Designing an antibody Fv against mRNA interferase RelE/StbE

The target is mRNA interferase RelE/StbE from Streptosporangiales: MSFHLEWERLARQAYDQIPPDKRLPVADAVIKLMIEGIPDAAEPGEDGRWSIRAGEYILVFVEHELDIYLIAIEAA

The starting design, numbered sequentially along each chain: VH: EVQLQQSGAELVKPGASVKLSCTASGFTSIYNNSHWVKQRPEQGLEWIGRINWRNGNTKYDPKFQGKATITADTSSNAAYLQLSSLTSEDTAVYFCARDLSRDDYWGQGTLVTVSS VL: DIVLTQSPASLAVSLGQRATISCRASESLLYKGLNYLHWYQQKPGQPPKLLIYRVSTLQSGIPTRFSGSGSRTDFTLTINPVEADDVATYYCQQSKSVRWAFGGGTKLEIK

Here is the predicted structure of the unmutated complex.
């Protein structure tokens, strides 16, 4: 019932550096991507990238062949 | 601005091979596919196959297995379609397309005419 | 292989009226809560142009008089009201498998 989501290496590393008490908004946003796919409010970027804000962070992702690739997590 | 530029029209003899190109500008992501689509005169769209830019894998419609070979070159940002053992049934316009997220981009098409 | 069957093959509609085009899939296009059925417009001498992504999402720049509906195996493209610029052939296309498939097309003409 959800999209397959792959964590690219840099995105996983960035997540692991987030203080545990600040991870929940990011985790919630990832779950929503898996359940709902790319939201209409997502901000378009270069080369088919999309971004959404999750707490103090920006998630950068793409959709490819029915999978979502989380390619970066950036400070907002 | 993303643009797909296809190579020029081809007039070829039966039995020959032809290699068509589709070069993207303004577009460098690997999270996409290049598709090739055939359209015979006044006919519908037929999917030939695609190459996945992230992993290089190809998939073909069984109808085109052995007829078509799809390749891609990351250094030139170009996809290619090679058609072998051409017959009059291969006379068509060939489109390339790259799908990306919720959007896609199409080339202008290349006419291949197979005539003796 | 997933087969898409469009009807009608051709359609003549008066300016200002509603056009309805049907697409039926040989198997469900539902995947993880979303239906992977898309609509394209093609005018003579031009490449196909994506109108509607995943049943009902209009592409940027596509007028709201184009709409889509349906689920699983039965899908509809509606053009209301039809304008002269809409003379074209319309195709449904599926991407649920990594292999695309197109419907046979529906040629829309002004009556």
């Amino acid at each position: 019932m959800s999209f397959h989501l792959e964590w690219e290496r840099l995105a996983r590393q960035a997540y692991d550096q987030i203080p545990p008490d600040k991870r929940l908004p990011v985790a919630d946003a990832v779950i929503k991507l898996m359940i709902e796919g790319i939201p209409d409010a997502a901000e378009p970027g270069e080369d088919g990238r999309w971004s959404i804000r999750a707490g103090e962070y920006i998630l950068v992702f793409v959709e490819h062949e029915l999978d979502i690739y989380l390619i970066a997590i950036e400070a907002a | 601005e993303v643009q797909l530029q296809q190579s020029g029209a081809e007039l070829v003899k039966p039995g020959a091979s032809v290699k068509l190109s589709c070069t993207a500008s303004g577009f460098t992501s690997i999270y996409n596919n290049s598709h090739w689509v055939k359209q015979r005169p006044e006919q519908g769209l037929e999917w030939i196959g695609r190459i996945n830019w992230r992993n290089g894998n190809t998939k073909y419609d069984p109808k085109f297995q052995g007829k078509a070979t799809i390749t891609a070159d990351t250094s030139s940002n170009a996809a290619y379609l090679q058609l072998s053992s051409l017959t009059s049934e291969d006379t068509a316009v060939y489109f390339c397309a790259r799908d990306l997220s919720r959007d896609d981009y199409w080339g202008q098409g290349t006419l291949v005419t197979v005539s003796s | 292989d997933i087969v898409l069957t469009q009807s009608p093959a051709s359609l003549a509609v008066s300016l200002g009226q509603r056009a309805t085009i049907s697409c039926r899939a040989s198997e469900s296009l539902l995947y993880k809560g979303l239906n992977y059925l898309h609509w394209y417009q093609q005018k003579p001498g031009q490449p196909p142009k994506l109108l509607i992504y995943r049943v009902s999402t209009l592409q940027s720049g596509i007028p709201t008089r184009f709409s889509g509906s349906g689920s699983r195996t039965d899908f509809t493209l509606t053009i209301n009201p039809v304008e002269a610029d809409d003379v074209a052939t319309y195709y449904c296309q599926q991407s649920k498998s990594v292999r695309w498939a197109f419907g046979g097309g529906t040629k829309l003409e002004i009556k």

All structures and changes in binding described here are computed predictions, and none has been checked by experiment.

In round 1, what does V98A do in the third binding loop of VL?

Prediction: The design ranks about the same, and the edit is not kept. VL Val98 rests against target Glu65, and alanine shortens that side chain. The variant has no reliable modelled placement, so it is unclear what becomes of the contact.

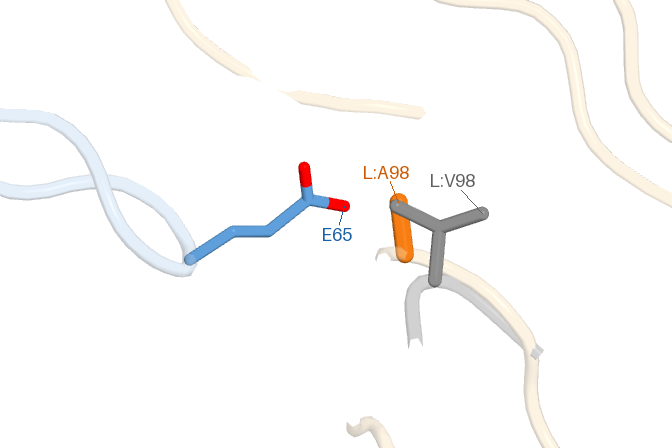
VL V98A beside target Glu65, with the old side chain gray, the new one orange and target residues blue. Dashes in these pictures mark polar contacts in a single prediction; a bond that most other predictions lack is treated as absent in the text.

What happens in round 2 with F27L, in the first loop of VH?

Prediction: It ranks better and becomes the best design so far. VH Phe27 only grazes target Asp47, whereas leucine settles against it. The smaller, branched side chain may fit beside this target loop more easily than a rigid ring.

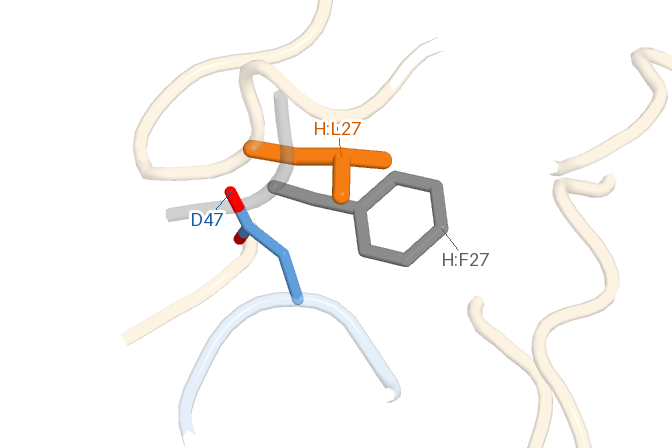
VH F27L next to target Asp47.

How does R102T, in the third loop of VH, fare in round 3?

Prediction: The ranking is far worse, so arginine stays. VH Arg102 lies against target Ile38 and Trp50 and hydrogen bonds to the Ile38 backbone. The variant cannot be placed with confidence, but threonine probably lacks the reach to do both jobs.

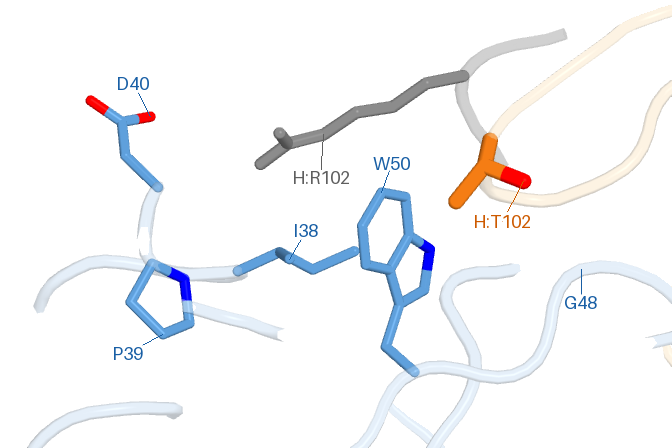
VH R102T laid onto the earlier design's pose, with target Ile38, Gly48 and Trp50.

Round 4 combines N52E and N55D in the second loop of VH. What follows?

Prediction: The pair ranks far worse and is dropped. VH Asn52 hydrogen bonds to target Glu65, while VH Asn55 has no consistent contact. The new binding geometry is uncertain. Added negative charge near Glu65 could be repulsive, though neither edit can be blamed individually.

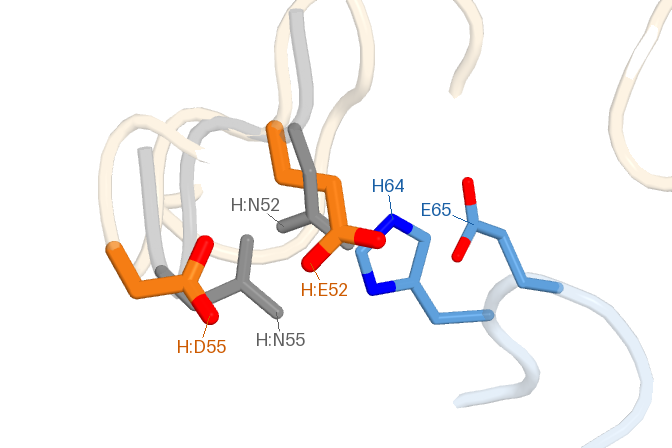
VH N52E and N55D laid onto the earlier design's pose, near target His64 and Glu65.

What comes of Y36F, in the first loop of VL, in round 5?

Prediction: This variant ranks far worse and is set aside. VL Tyr36 leans on target Leu66, and phenylalanine keeps the ring while losing the hydroxyl. A polar group may matter here, but the Leu66 contact does not explain the drop, and no dependable model of the new complex emerges.

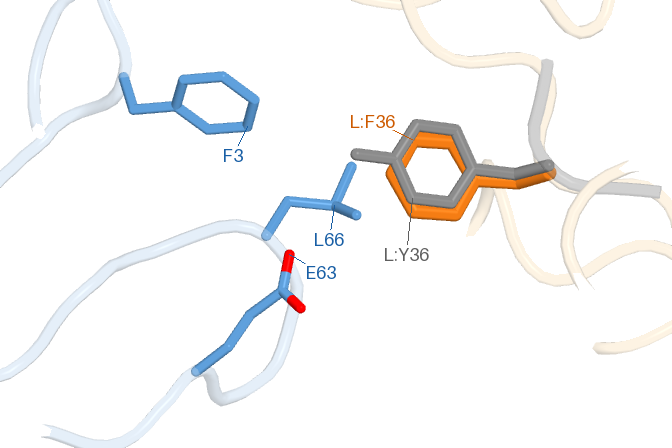
VL Y36F laid onto the earlier design's pose, with target Phe3, Glu63 and Leu66.

In round 6, what is the effect of R50Q in the second loop of VH?

Prediction: The ranking is essentially unchanged, and arginine is retained. VH Arg50 forms a salt bridge with target Glu65, which neutral glutamine only brushes. Elsewhere, VL Arg54 gains a salt bridge to target Glu63 and VL Lys32 loses contact with target Phe3. The Glu65 bridge seems dispensable, or perhaps the new bridge offsets its loss.

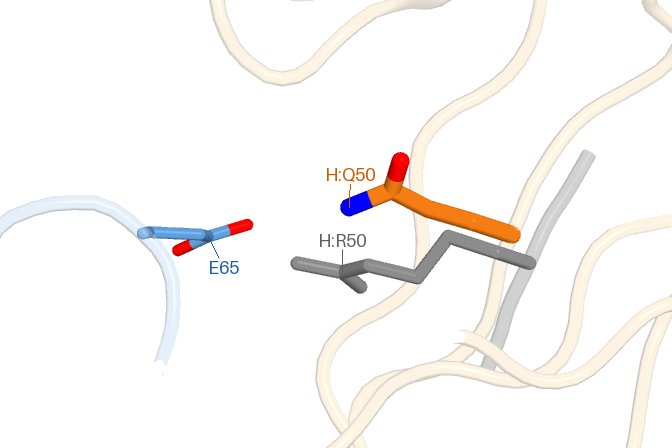
VH R50Q beside target Glu65.

Round 7 pairs VH N33S with VL Y31S, each in its chain's first loop. How do they do?

Prediction: Together they rank better, and both are carried forward. Like asparagine, VH Ser33 hydrogen bonds to target His64 and Glu65, and it adds a backbone hydrogen bond with His64. VL Ser31 gives up most of the tyrosine's contact with target Leu66.

Other residues shift too. VH Arg102 gains contact with target Pro44 and Gly48 and bonds to the Gly45 backbone. VH Leu27 leaves Asp47, VH Tyr31 leaves His64, and VH Asn32 loses its backbone bond with His64. Smaller side chains may let the Fv settle differently, but the credit belongs to the pair.

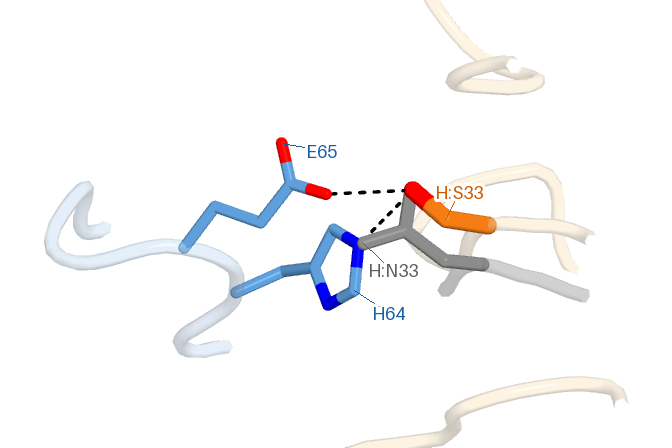
VH N33S with target His64 and Glu65.

What do Y31R and S33Q, both in the first loop of VH, bring in round 8?

Prediction: They rank far worse, and neither is kept. VH Tyr31 hydrogen bonds to target Glu8 and covers Val62, Tyr69 and Ile71, while VH Ser33 bonds to target His64 and Glu65. The variant's placement is unreliable. Arginine may cover that largely hydrophobic patch poorly, or glutamine may crowd the serine's site.

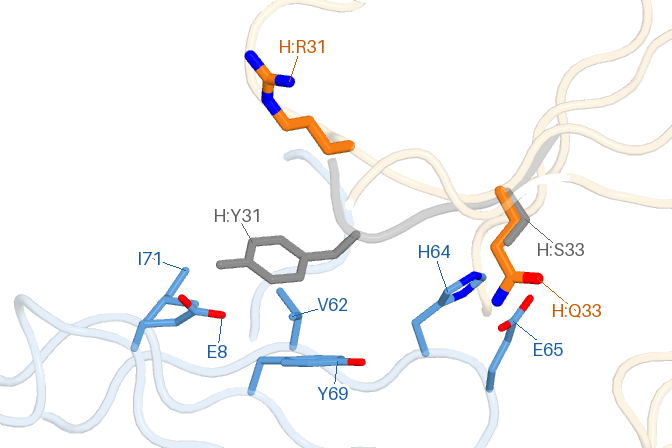
VH Y31R and S33Q laid onto the earlier design's pose, with target Glu8, Val62, His64, Glu65, Tyr69 and Ile71.

In round 9, how does the design respond to N32G and R54L, in the first and second loops of VH?

Prediction: It ranks worse, so both edits are discarded. VH residue 32 only skims target His64 either way. VH Leu54 preserves the arginine's contact with target Tyr69 but loses its salt bridges to Glu6 and Glu8. VH Ser101 gains a bond to the target Glu63 backbone. The lost charge pairing is a plausible cause, although glycine could also loosen its loop.

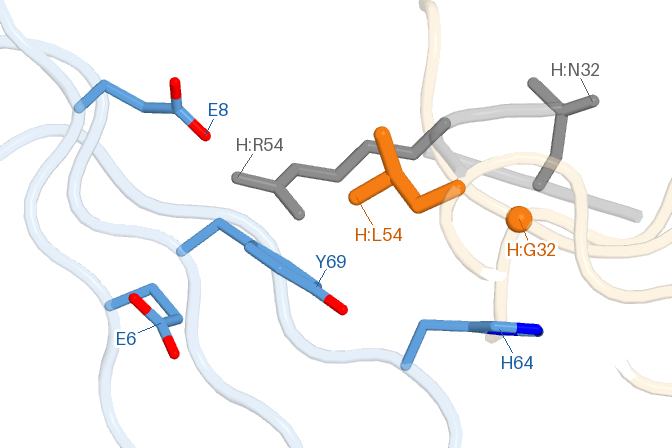
VH R54L and N32G with target Glu6, Glu8, His64 and Tyr69.

Where do VH Y31D and VH N52R leave the design in round 10?

Prediction: It ranks far worse, and the best design so far stands. The edits replace VH Tyr31, which bonds to target Glu8 and covers the Val62 patch, and VH Asn52, which bonds to target Glu65. With no trustworthy model, the causes are tentative: aspartate may repel Glu8, and arginine may be too long for its site despite a charge that suits Glu65.

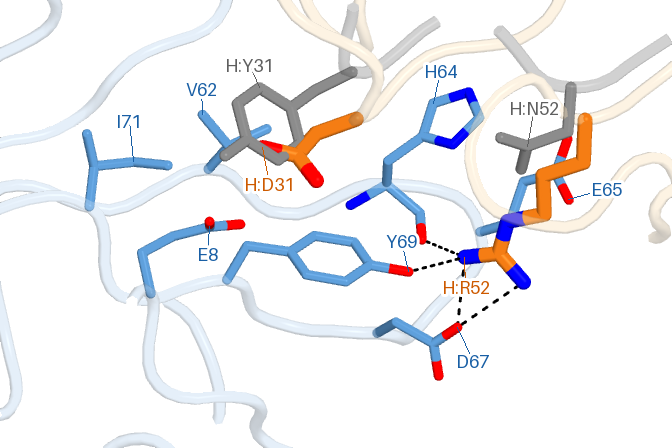
VH Y31D and N52R with target Glu8, Val62, Glu65, Tyr69 and Ile71.

Round 11 joins VH Y31R with R54Y in the second loop of VL. What is the result?

Prediction: The combination ranks far worse and is not adopted. VL Arg54 has no stable target contact at this stage, whereas VH Tyr31 still meets target Glu8, Val62, Tyr69 and Ile71. This points toward loss of the VH ring, but the variant's placement is doubtful and the edits are not separated.

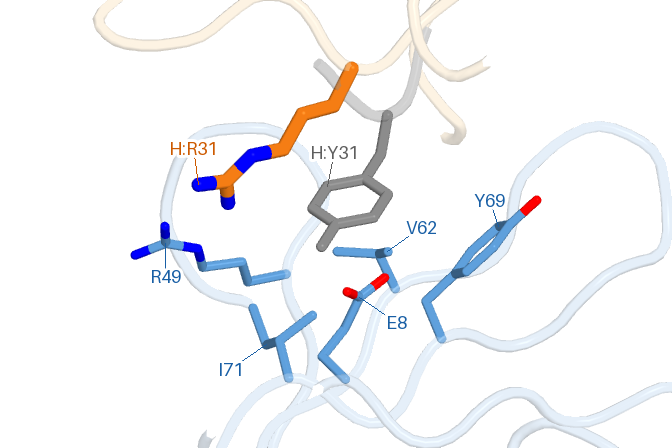
VH Y31R laid onto the earlier design's pose, with target Glu8, Val62, Tyr69 and Ile71.

What does S101R, in the third loop of VH, do in round 12?

Prediction: It ranks worse, and serine remains. VH Ser101 lightly touches target Gly48, Trp50 and Glu63. Arginine presses against Glu63 and His64 and forms a salt bridge with Glu63. These contacts do not explain the decline, though fitting a long charged side chain here may cost more than the bridge returns.

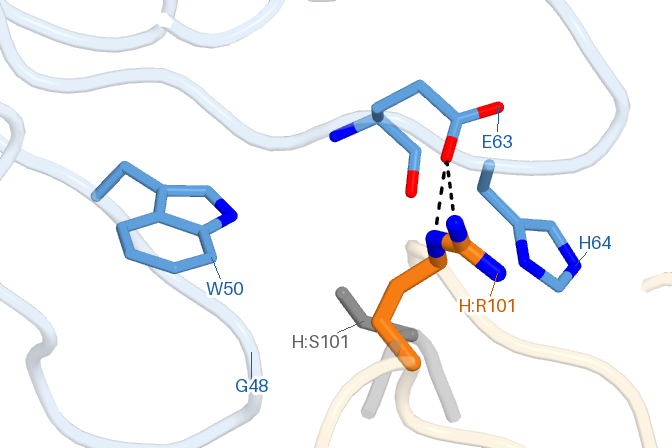
VH S101R among target Gly48, Trp50, Glu63 and His64.

How does VL Y36N compare in round 13?

Prediction: The variant ranks better and takes over as the best design so far. VL Asn36 has only glancing contact with target Leu66, where tyrosine sat snugly. VH Ser101 gains a hydrogen bond to target Trp50 and VL Leu34 meets target Phe3, while VH Arg102 loses its hold on target Pro44, Gly45 and Gly48. Taken with Y36F, this suggests that polarity matters more here than a ring.

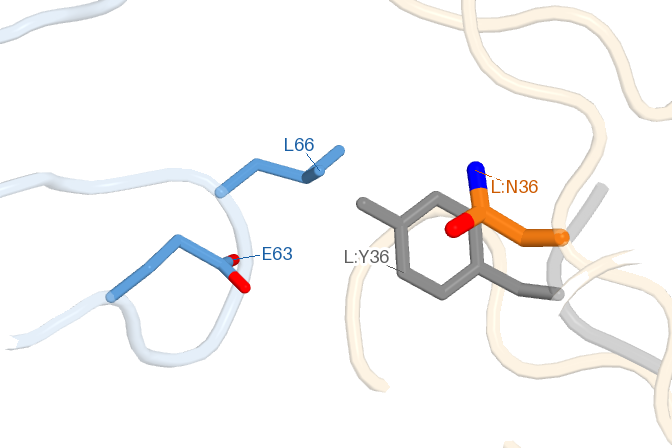
VL Y36N near target Glu63 and Leu66.

In round 14, what happens with K32N in the first loop of VL?

Prediction: The design ranks worse, so lysine is kept. VL Lys32 lies along target Ser2, Phe3 and Leu66, while asparagine makes only faint contact with these and Met1. VH Ser29 picks up target Asp47. Lysine's long carbon chain probably supplies packing that the shorter amide cannot.

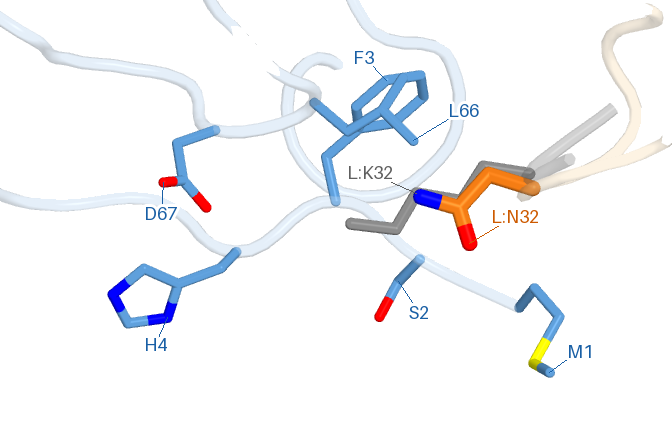
VL K32N with target Met1, Ser2, Phe3 and Leu66.

Round 15 makes VH Y31H and VL S31T together. How do they rank?

Prediction: They rank better, and both enter the best design so far. VH His31 keeps the hydrogen bond to target Glu8 and the contacts with Val62 and Tyr69, giving up Ile71. VL Thr31, with its extra methyl, rests on target Leu66, which serine only grazed. VH Ser101 trades target Gly48 and Trp50 for hydrogen bonds to His64 and the Glu63 backbone, and VH Arg102 regains target Pro44. A compact polar ring and closer contact with Leu66 may both help, but their shares are unknown.

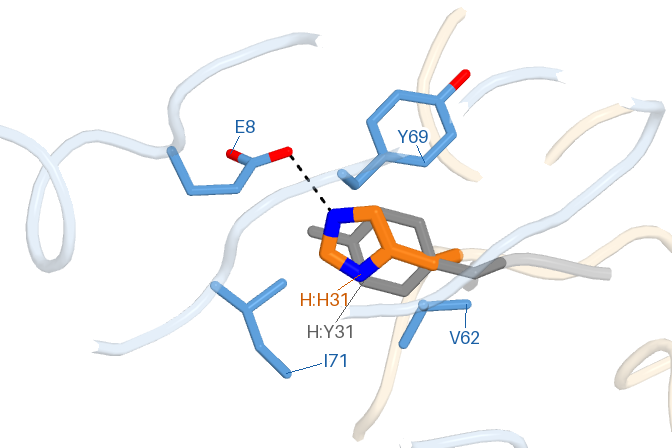
VH Y31H with target Glu8, Val62, Tyr69 and Ile71.

What is the outcome of VH R102L in round 16?

Prediction: It ranks far worse and is dropped. VH Arg102 now stretches across target Pro44, Gly48 and Trp50 and hydrogen bonds to the backbone of Gly45 and Arg49. Leucine contacts Ile38 and Trp50, but its side chain cannot donate hydrogen bonds. VH Ser101 also loses its bonds to target Glu63 and His64, although VH Asp99 gains one to His64. Hydrophobic contact alone appears insufficient here.

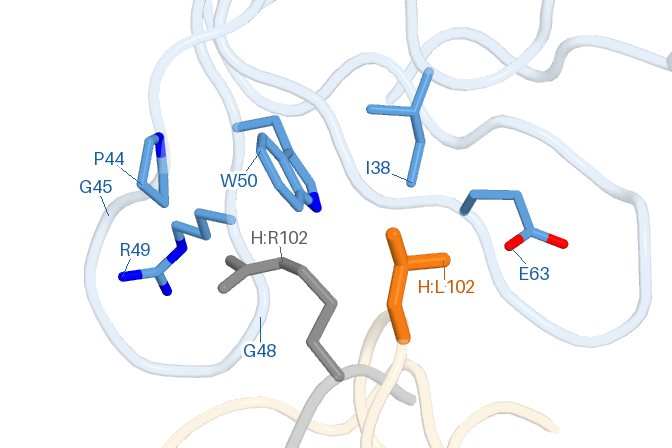
VH R102L with target Ile38, Pro44, Gly45, Gly48, Arg49 and Trp50.

What about VH R102D in round 17?

Prediction: The ranking is far worse, and arginine stays. VH Asp102 retains only the target Trp50 contact, losing Pro44, Gly48 and the backbone bonds to Gly45 and Arg49. VH Ser101 loses its bond to target His64, while VL Lys32 gains contact with target Ser2. Like threonine and leucine, aspartate lacks arginine's combination of length and hydrogen bond donors, which likely explains why all three fare poorly.

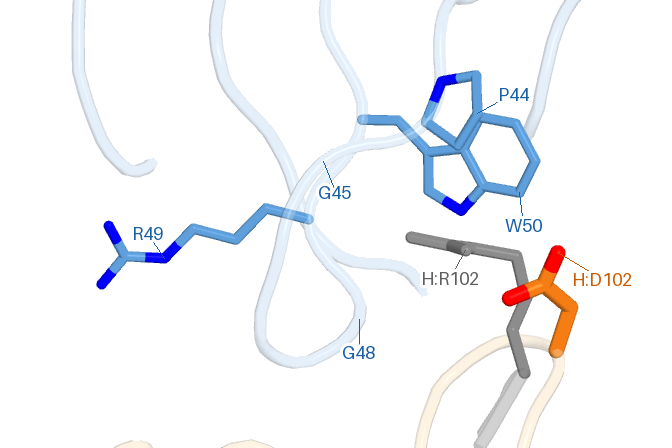
VH R102D with target Pro44, Gly45, Gly48, Arg49 and Trp50.

Which design is best overall?

The round 15 design ranks far better than the start and has a confidently predicted interface. It carries VH F27L, Y31H and N33S, plus VL Y31T (by way of serine) and Y36N.

Its sequence is: VH: EVQLQQSGAELVKPGASVKLSCTASGLTSIHNSSHWVKQRPEQGLEWIGRINWRNGNTKYDPKFQGKATITADTSSNAAYLQLSSLTSEDTAVYFCARDLSRDDYWGQGTLVTVSS VL: DIVLTQSPASLAVSLGQRATISCRASESLLTKGLNNLHWYQQKPGQPPKLLIYRVSTLQSGIPTRFSGSGSRTDFTLTINPVEADDVATYYCQQSKSVRWAFGGGTKLEIK

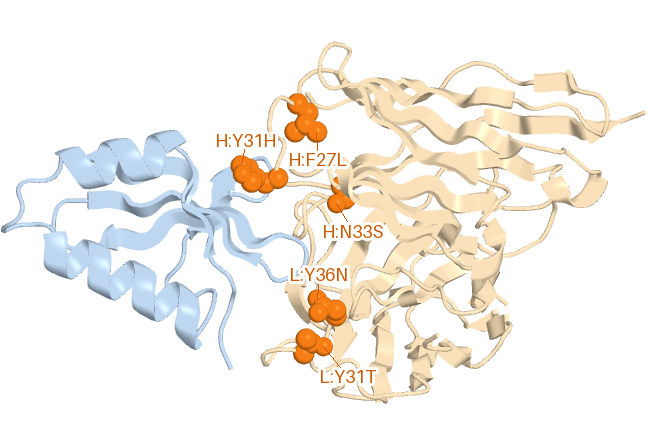
The whole final complex, with the target pale blue, the binder pale orange and side chains that differ from the start as orange spheres.

What does this target want from a binder?

The predictions favor arginine at VH 102, lying against target Trp50 and bonding to nearby backbone. At VH 31 they favor a ring that can hydrogen bond to target Glu8 while covering Val62 and Tyr69, with VH Arg54 alongside to pair with Glu8. Around target Glu63, His64 and Glu65, they favor small hydrogen bonding side chains: VH Ser33, Asn52 and Ser101. The salt bridge from VH Arg50 seems less critical, and leucine is preferred to phenylalanine at VH 27.

On VL, they favor the long Lys32 beside target Ser2 and Phe3, with compact, polar Thr31 and Asn36 near Leu66.

The predictions argue against shorter side chains at VH 102 or VL 32, arginine at VH 101 and phenylalanine at VL 36. On the less certain evidence of paired edits, they also discourage arginine or aspartate at VH 31, charged residues at VH 52 and removing the charge at VH 54.